Fitting an antibody to a putative pterin-4-alpha-carbinolamine dehydratase

A surface that mixes charged and greasy side chains poses a chemical problem: a binder must cover the nonpolar patches without stripping water from polar groups and leaving them unpartnered. The site considered here, on a putative pterin-4-alpha-carbinolamine dehydratase from Ulvibacterium, was such a surface, largely helical, with glutamates and histidines set among hydrophobic residues.

Target sequence, possibly one domain of the protein: MEKLSERTITERLEKFERWQYKDGAIEANFTFKDFREAFSMMTHIAFECEAHNHHPDWTNVYNSLKIRLNTHDAGGVTEKDFQLAHSIEEIIL

Starting antibody Fv: VH: EVKLEESGGGLVQPGGSLKLSCAASGFTFNFFRQSWVRQTPDKRLELVAATGLASGKTYYPDSVKGRFTISRDRAKNTLYLQMSSLKSEDTAMYYCTRLLLDPGGRSHYWGQGTLVTVSA VL: DIVMTQSQKFMSTSVGDRVTVTCKASQNVLFVVAWYQQKPGQSPKGLIYSNSIRDSGVPDRFIGSGSGTDFTLTISNVQSGDLAEYFCQQRLITHLTFGAGTKLELK

Structure prediction before any mutation:
Amino acid sequence: MEKLSERTITERLEKFERWQYKDGAIEANFTFKDFREAFSMMTHIAFECEAHNHHPDWTNVYNSLKIRLNTHDAGGVTEKDFQLAHSIEEIIL
Amino acid sequence: EVKLEESGGGLVQPGGSLKLSCAASGFTFNFFRQSWVRQTPDKRLELVAATGLASGKTYYPDSVKGRFTISRDRAKNTLYLQMSSLKSEDTAMYYCTRLLLDPGGRSHYWGQGTLVTVSA
Amino acid sequence: DIVMTQSQKFMSTSVGDRVTVTCKASQNVLFVVAWYQQKPGQSPKGLIYSNSIRDSGVPDRFIGSGSGTDFTLTISNVQSGDLAEYFCQQRLITHLTFGAGTKLELK
Repeated sequence: MEKLSERTITERLEKFERWQYKDGAIEANFTFKDFREAFSMMTHIAFECEAHNHHPDWTNVYNSLKIRLNTHDAGGVTEKDFQLAHSIEEIIL
Repeated sequence: EVKLEESGGGLVQPGGSLKLSCAASGFTFNFFRQSWVRQTPDKRLELVAATGLASGKTYYPDSVKGRFTISRDRAKNTLYLQMSSLKSEDTAMYYCTRLLLDPGGRSHYWGQGTLVTVSA
Repeated sequence: DIVMTQSQKFMSTSVGDRVTVTCKASQNVLFVVAWYQQKPGQSPKGLIYSNSIRDSGVPDRFIGSGSGTDFTLTISNVQSGDLAEYFCQQRLITHLTFGAGTKLELK
């Protein structure tokens, strides 16, 4: 899987309004009702990550979840990152 | 085993109303995206309403916007479709669909359908 | 509005064969395509989502692939239970539009 150019990433982010390109990754922030909802959502996202065989760098503080996606072996953002980002949005939104 | 069961279909006159229900049984509490999809007599599939679990945001195509309302009762684990101002074009089999995630993966469940016939 | 076109309404095959069902999007839908199977007298069943990921319990002889606008569902080693109608769907844009279906029949 080849790394996408910044131009291609920017064009695709027009369809992914909650995500931004930052420091070699696409990143989104989600806020939930409380910790229980955030943690439950993380658990279900984890099952999806296993189905994709692709895993985020993510941080949870109480009801806040920051998700960062890139492809280590490619040295940047690839189609797998956008594929997983869309699946995550289908779970959350 | 998870099962989705639609009910509330039937024969109704143009301009009439119906409320469809979709009950889930054999379940865990992990249903995400929920929707109503109809299949017209020519076998074409059309999304008519969708909602997300966390956001509560709803979507309706122009063909039904203003006439159909999706809602849910979390206590009963039931999804609803309130239909009003029904037209002959609304004649279809109505399916509820729900997205489930568990350790075994993702499953997109469809119920058996409930038939709505709009005829004078 | 994104139109999903399944150009073949019917396809003939034999048990044990490999068959490829095609679907074309009117604009780039990235990898965000799902496939559904509907057997006679039954409701649809999810097969593939996100272009190539199988729903839970779907046999590995069902293979989704494609990119951009051109997508395929390949069924290897066709079995009698695979004789059904297959629908593609784009899920990139909230309209979630379906193809008109392709019915797989025994030759």

Every structure, and every gain, loss or tie in binding, was a computational estimate and not a measurement. Heavy- and light-chain residues carry the prefixes H: and L:, target residues carry none, and numbering runs sequentially along each chain. Each design was made from the best design so far and compared with it.

The first design, H:F32I, replaced a CDR-H1 phenylalanine that lay against M41, H44 and I91. Relative to the starting antibody, the predicted interaction was neither stronger nor weaker. Isoleucine kept H44 and I91 but lost M41, while H:F29 reached F47, perhaps compensating. The phenylalanine stayed.

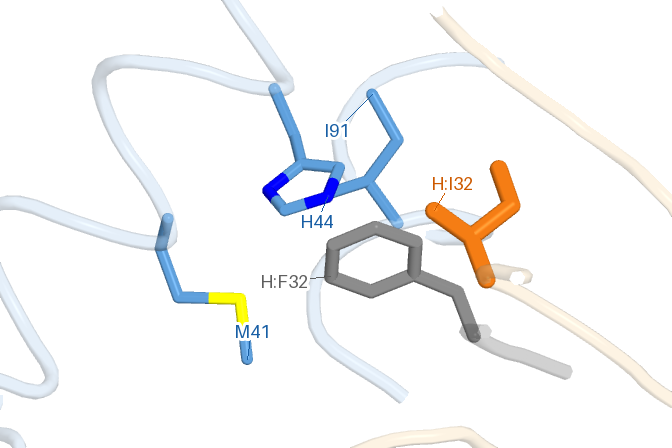
H:F32I beside M41, H44 and I91, with the old side chain in gray, the new one in orange and target residues in blue. Throughout, dashed lines are the polar contacts of just the one model drawn; the text counts only contacts that most of the models share.

H:L101I altered a CDR-H3 leucine that touched H44, E48 and I91. The computed consequence for complex formation was a gain. Isoleucine held H44 and I91 and exchanged E48 for F47. Branching nearer the backbone may have suited this spot by presenting hydrocarbon to an aromatic ring instead of a charged residue. The mutation was carried forward.

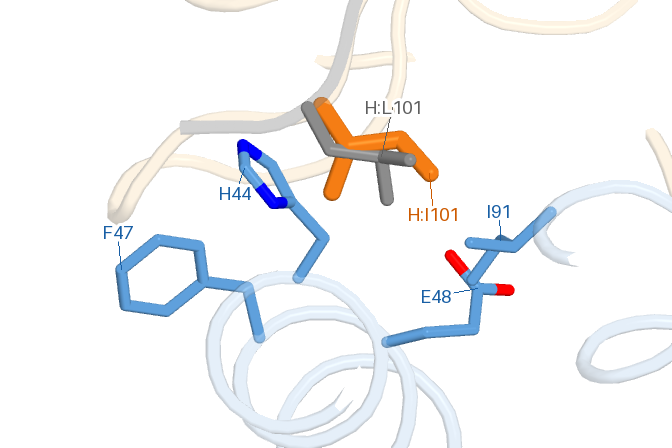
H:L101I among H44, F47, E48 and I91.

L:V32A+L:T94R changed a CDR-L1 valine resting on H86 and a CDR-L3 threonine with no lasting target contact. Given this pair, the design was expected to surpass the best design so far. Alanine only grazed H86 and arginine found no stable partner, so the contacts did not explain the gain, and neither mutation could be credited alone. Both were kept.

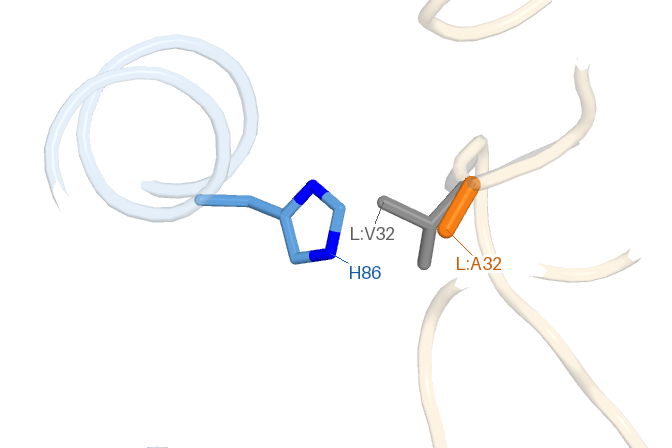
L:V32A next to H86.

H:F32V shortened the CDR-H1 phenylalanine, which now touched H44 and I91. Predicted affinity showed no real departure from the best design so far. Valine retained both contacts. Around it, H:F29 met F47, H:L53 met M41 and H:R33 hydrogen-bonded to the E90 backbone, while H:I101 lost H44. These adjustments may have offset the missing ring. The mutation was not adopted.

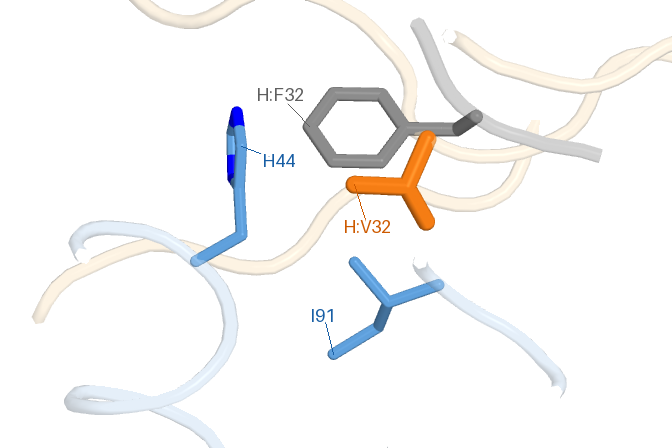
H:F32V with H44 and I91.

H:L53A trimmed a CDR-H2 leucine that only brushed L93. The modelled outcome was no real change in binding. Alanine settled against I92 and formed a main-chain-to-main-chain hydrogen bond with L93, and H:R33 touched E90. A closer approach apparently just made up for the lost bulk, and the leucine was retained.

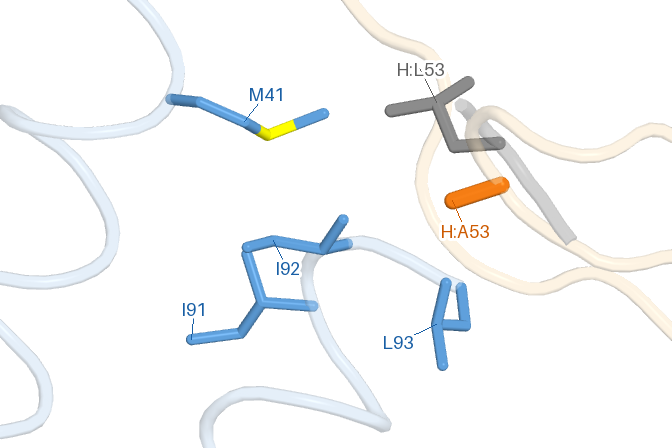
H:L53A near M41, I91, I92 and L93.

L:L92E put an acid in place of a CDR-L3 leucine lying against K15. It was expected to weaken the complex greatly. Glutamate kept that contact and even formed a salt bridge with K15, but L:F31 lost H86, and L:S50 moved a hydrogen bond from Q83 to S87. Leucine probably suited the hydrocarbon stem of the lysine, and an ion pair may not have repaid the cost of partly burying a charge. The design was dropped.

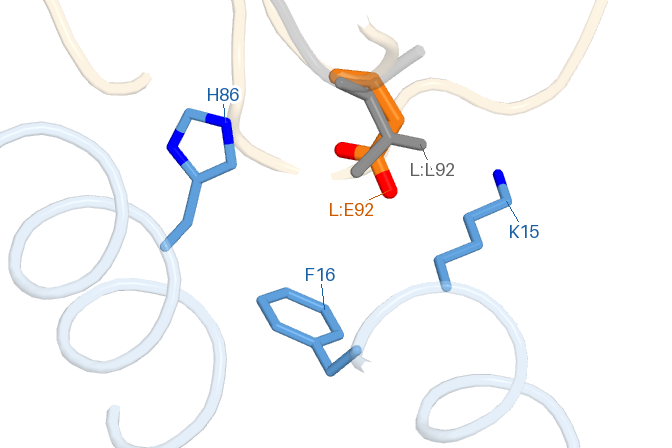
L:L92E with K15, F16 and H86.

L:L92R placed the opposite charge at the same leucine beside K15. Relative to the best design so far, the predicted interaction was much weaker. Arginine hydrogen-bonded to the K15 backbone, but L:L30 lost R12 and the L:R91 backbone lost its bond to H86. Since both charges fared badly, the position seemed to prefer a nonpolar side chain, and leucine stayed.

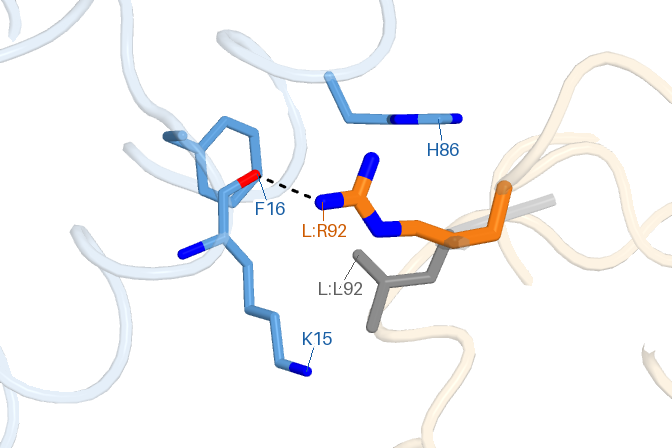
L:L92R with K15, F16 and H86.

H:F29R replaced a CDR-H1 phenylalanine that had no persistent contact with the target. For complex formation, the prediction was a gain. The new residue hydrogen-bonded to H44 through its own backbone. H:F32 shifted from H44 to E90, H:R33 bonded to the E90 backbone, and H:I101 exchanged I91 for E48. With no salt bridge from the arginine, the benefit plausibly came from a reseated loop. This became the best design so far.

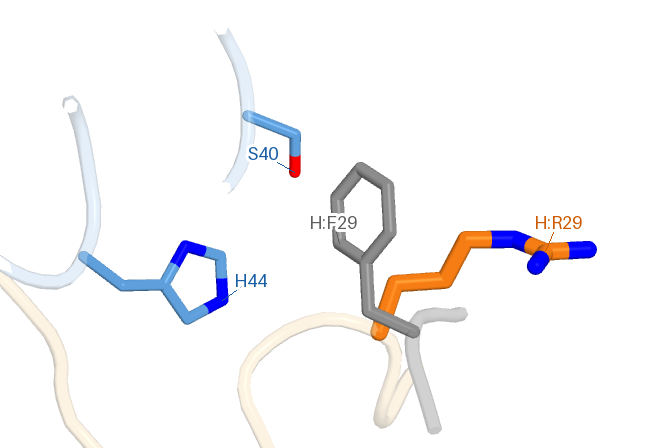
H:F29R near S40 and H44.

H:I101V+L:L30M changed the CDR-H3 isoleucine touching H44, F47 and E48, and a CDR-L1 leucine touching R12. With these mutations, the design was expected to fall short of the best design so far in binding. Valine touched F47, E48 and I91 and bonded to H44 through its backbone, while methionine kept R12. However, H:R29 lost its bond to H44 and H:F32 left E90. That rearrangement may have been the cost, though it could not be assigned to either mutation. Neither was kept.

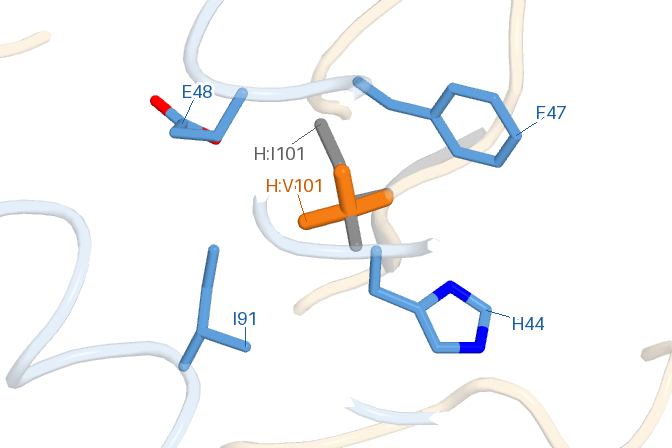
H:I101V among H44, F47, E48 and I91.

H:D102L+L:L92F replaced a CDR-H3 aspartate at the fringe of F47 and the leucine against K15. Computed affinity declined from that of the best design so far. The new leucine still scarcely reached F47, whereas phenylalanine touched both K15 and F16. Meanwhile the bond from H:R29 to H44 disappeared, H:I101 lost E48 and L:F31 lost H86. Added hydrophobic bulk seemed not to make up for these losses, although either mutation could have been responsible. Both were discarded.

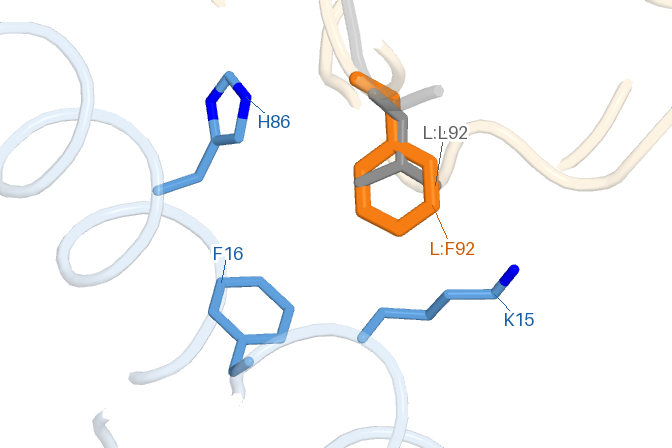
L:L92F with K15, F16 and H86.

H:F32V+L:R91T changed the phenylalanine now lying against E90 and I91, together with a CDR-L3 arginine that formed a salt bridge with E90 and a backbone hydrogen bond to H86. The predicted outcome was a large loss of binding. Valine touched H44 and I91. Threonine preserved the H86 bond but offered E90 only a neutral hydrogen bond. H:R29 also lost H44, and H:S55 lost L93. Both mutations altered contacts with E90, so this design alone could not separate their effects. It was set aside.

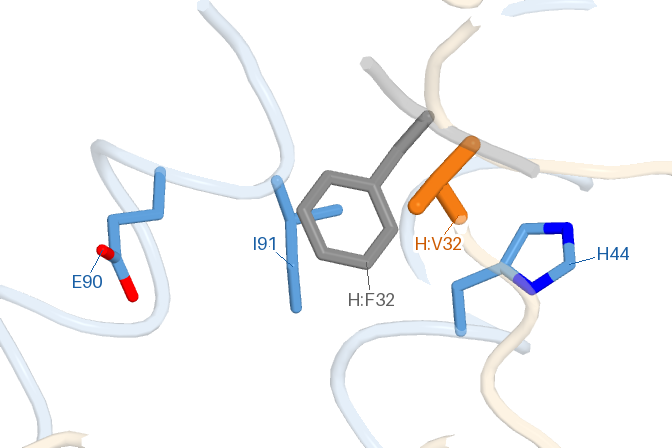
H:F32V with H44, E90 and I91.

H:K57R exchanged a CDR-H2 lysine that sat near the like charge of R18. It was expected to leave the strength of the complex essentially unchanged. Arginine no longer lay close to R18 and made only glancing contact with L93, suggesting that this peripheral repulsion mattered little. Lysine was retained.

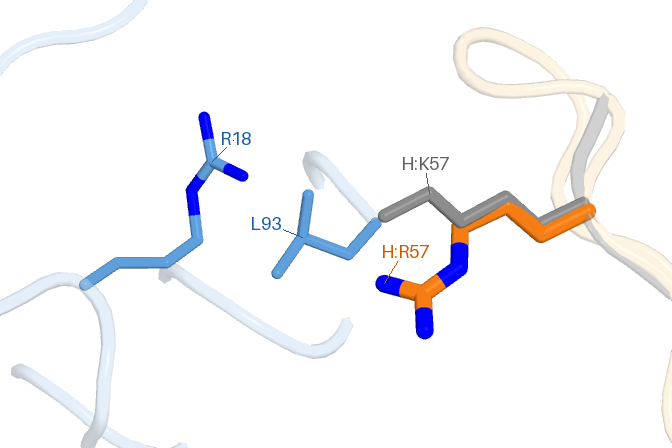
H:K57R near R18 and L93.

H:A54V enlarged a CDR-H2 alanine just within reach of E37, M41 and I92. Compared with the best design so far, the modelled interaction was about equally strong. Valine made fuller contact with E37 and M41, but any benefit from covering the methionine may have been cancelled by crowding the glutamate. The mutation was not taken forward.

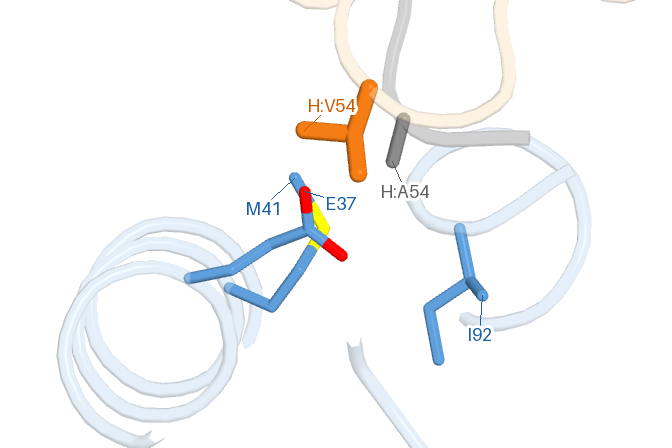
H:A54V beside E37, M41 and I92.

H:F32V was then tried by itself in the design containing H:R29, where the phenylalanine touched E90 and I91. The computed consequence for complex formation was a large loss. Valine touched H44 and I91, while H:R29 lost its bond to H44, H:S55 lost L93 and H:I101 lost E48. A mutation that had been neutral before H:F29R was now costly, probably because the reseated loop depended on the ring. It was also enough to produce a large loss without L:R91T, leaving that mutation's own effect unknown. Phenylalanine stayed.

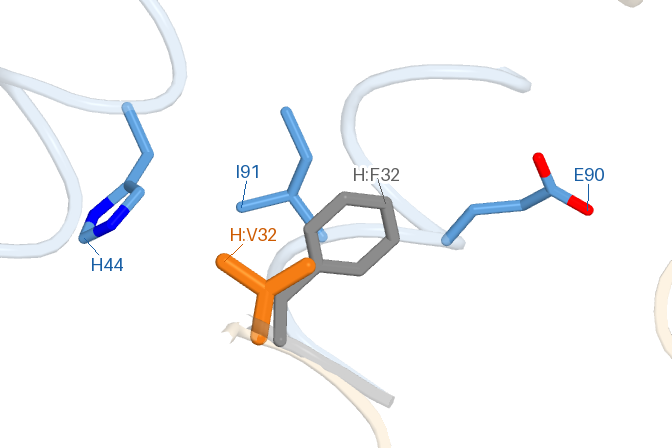
H:F32V on its own, with H44, E90 and I91.

L:S50M replaced a CDR-L2 serine that hydrogen-bonded to Q83 through both backbone and side chain. Given this mutation, the design was expected to bind less well than the best design so far. Methionine lay against H86 and S87, and both bonds to Q83 were gone. Nonpolar contact was apparently a poor substitute for pairing with the glutamine amide, and serine was kept.

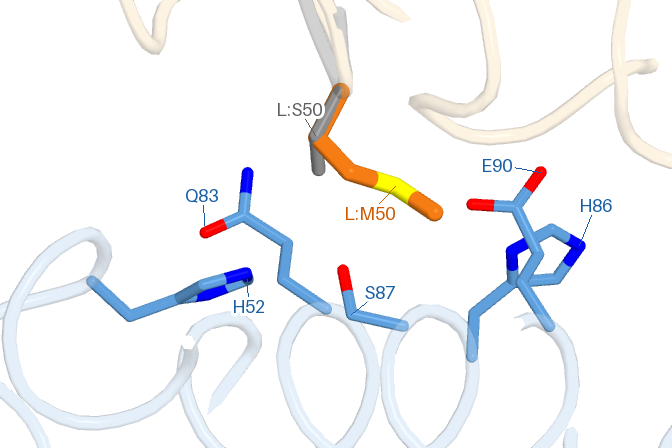
L:S50M among H52, Q83, H86, S87 and E90.

The best design overall combined H:F29R+H:L101I+L:V32A+L:T94R. It was predicted to bind far better than the starting antibody, and its interface was modelled with confidence.

Final sequences: VH: EVKLEESGGGLVQPGGSLKLSCAASGFTRNFFRQSWVRQTPDKRLELVAATGLASGKTYYPDSVKGRFTISRDRAKNTLYLQMSSLKSEDTAMYYCTRLLIDPGGRSHYWGQGTLVTVSA VL: DIVMTQSQKFMSTSVGDRVTVTCKASQNVLFAVAWYQQKPGQSPKGLIYSNSIRDSGVPDRFIGSGSGTDFTLTISNVQSGDLAEYFCQQRLIRHLTFGAGTKLELK

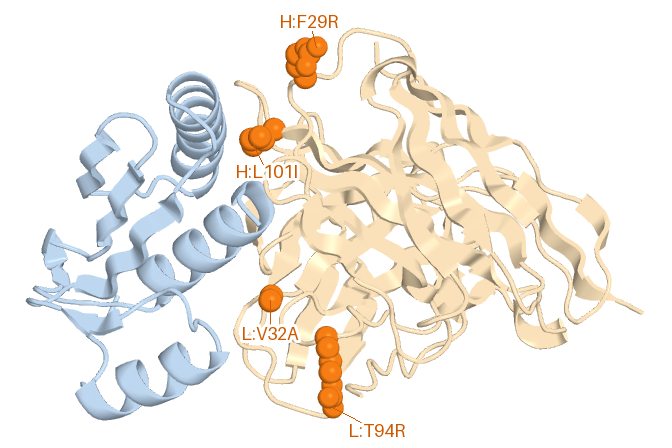
The final complex, with the target in pale blue, the binder in pale orange and side chains that differ from the start as orange spheres.

Against this target, the predictions favored nonpolar side chains of the right shape, flanked by polar partners. In the heavy chain, that meant isoleucine at H:101 against H44, F47 and E48, arginine at H:29 with its backbone bonded to H44, and, alongside that arginine, phenylalanine at H:32 over E90 and I91. In the light chain, they favored leucine at L:92 against K15 and a small hydrogen-bonding residue at L:50 facing Q83, with L:A32 and L:R94 supported only as a pair. The modelled interface also rested on salt bridges from H:R106 to E48 and E90 and from L:R91 to E90, and on L:F31 lying across E79, F82, Q83 and H86, although none of these residues was tested alone. The substitutions tried at H:53, H:54 and H:57 made little difference. The changes to avoid, by these predictions, were a charge of either sign at L:92, a long nonpolar side chain at L:50, and shrinking H:F32 once H:R29 was in place.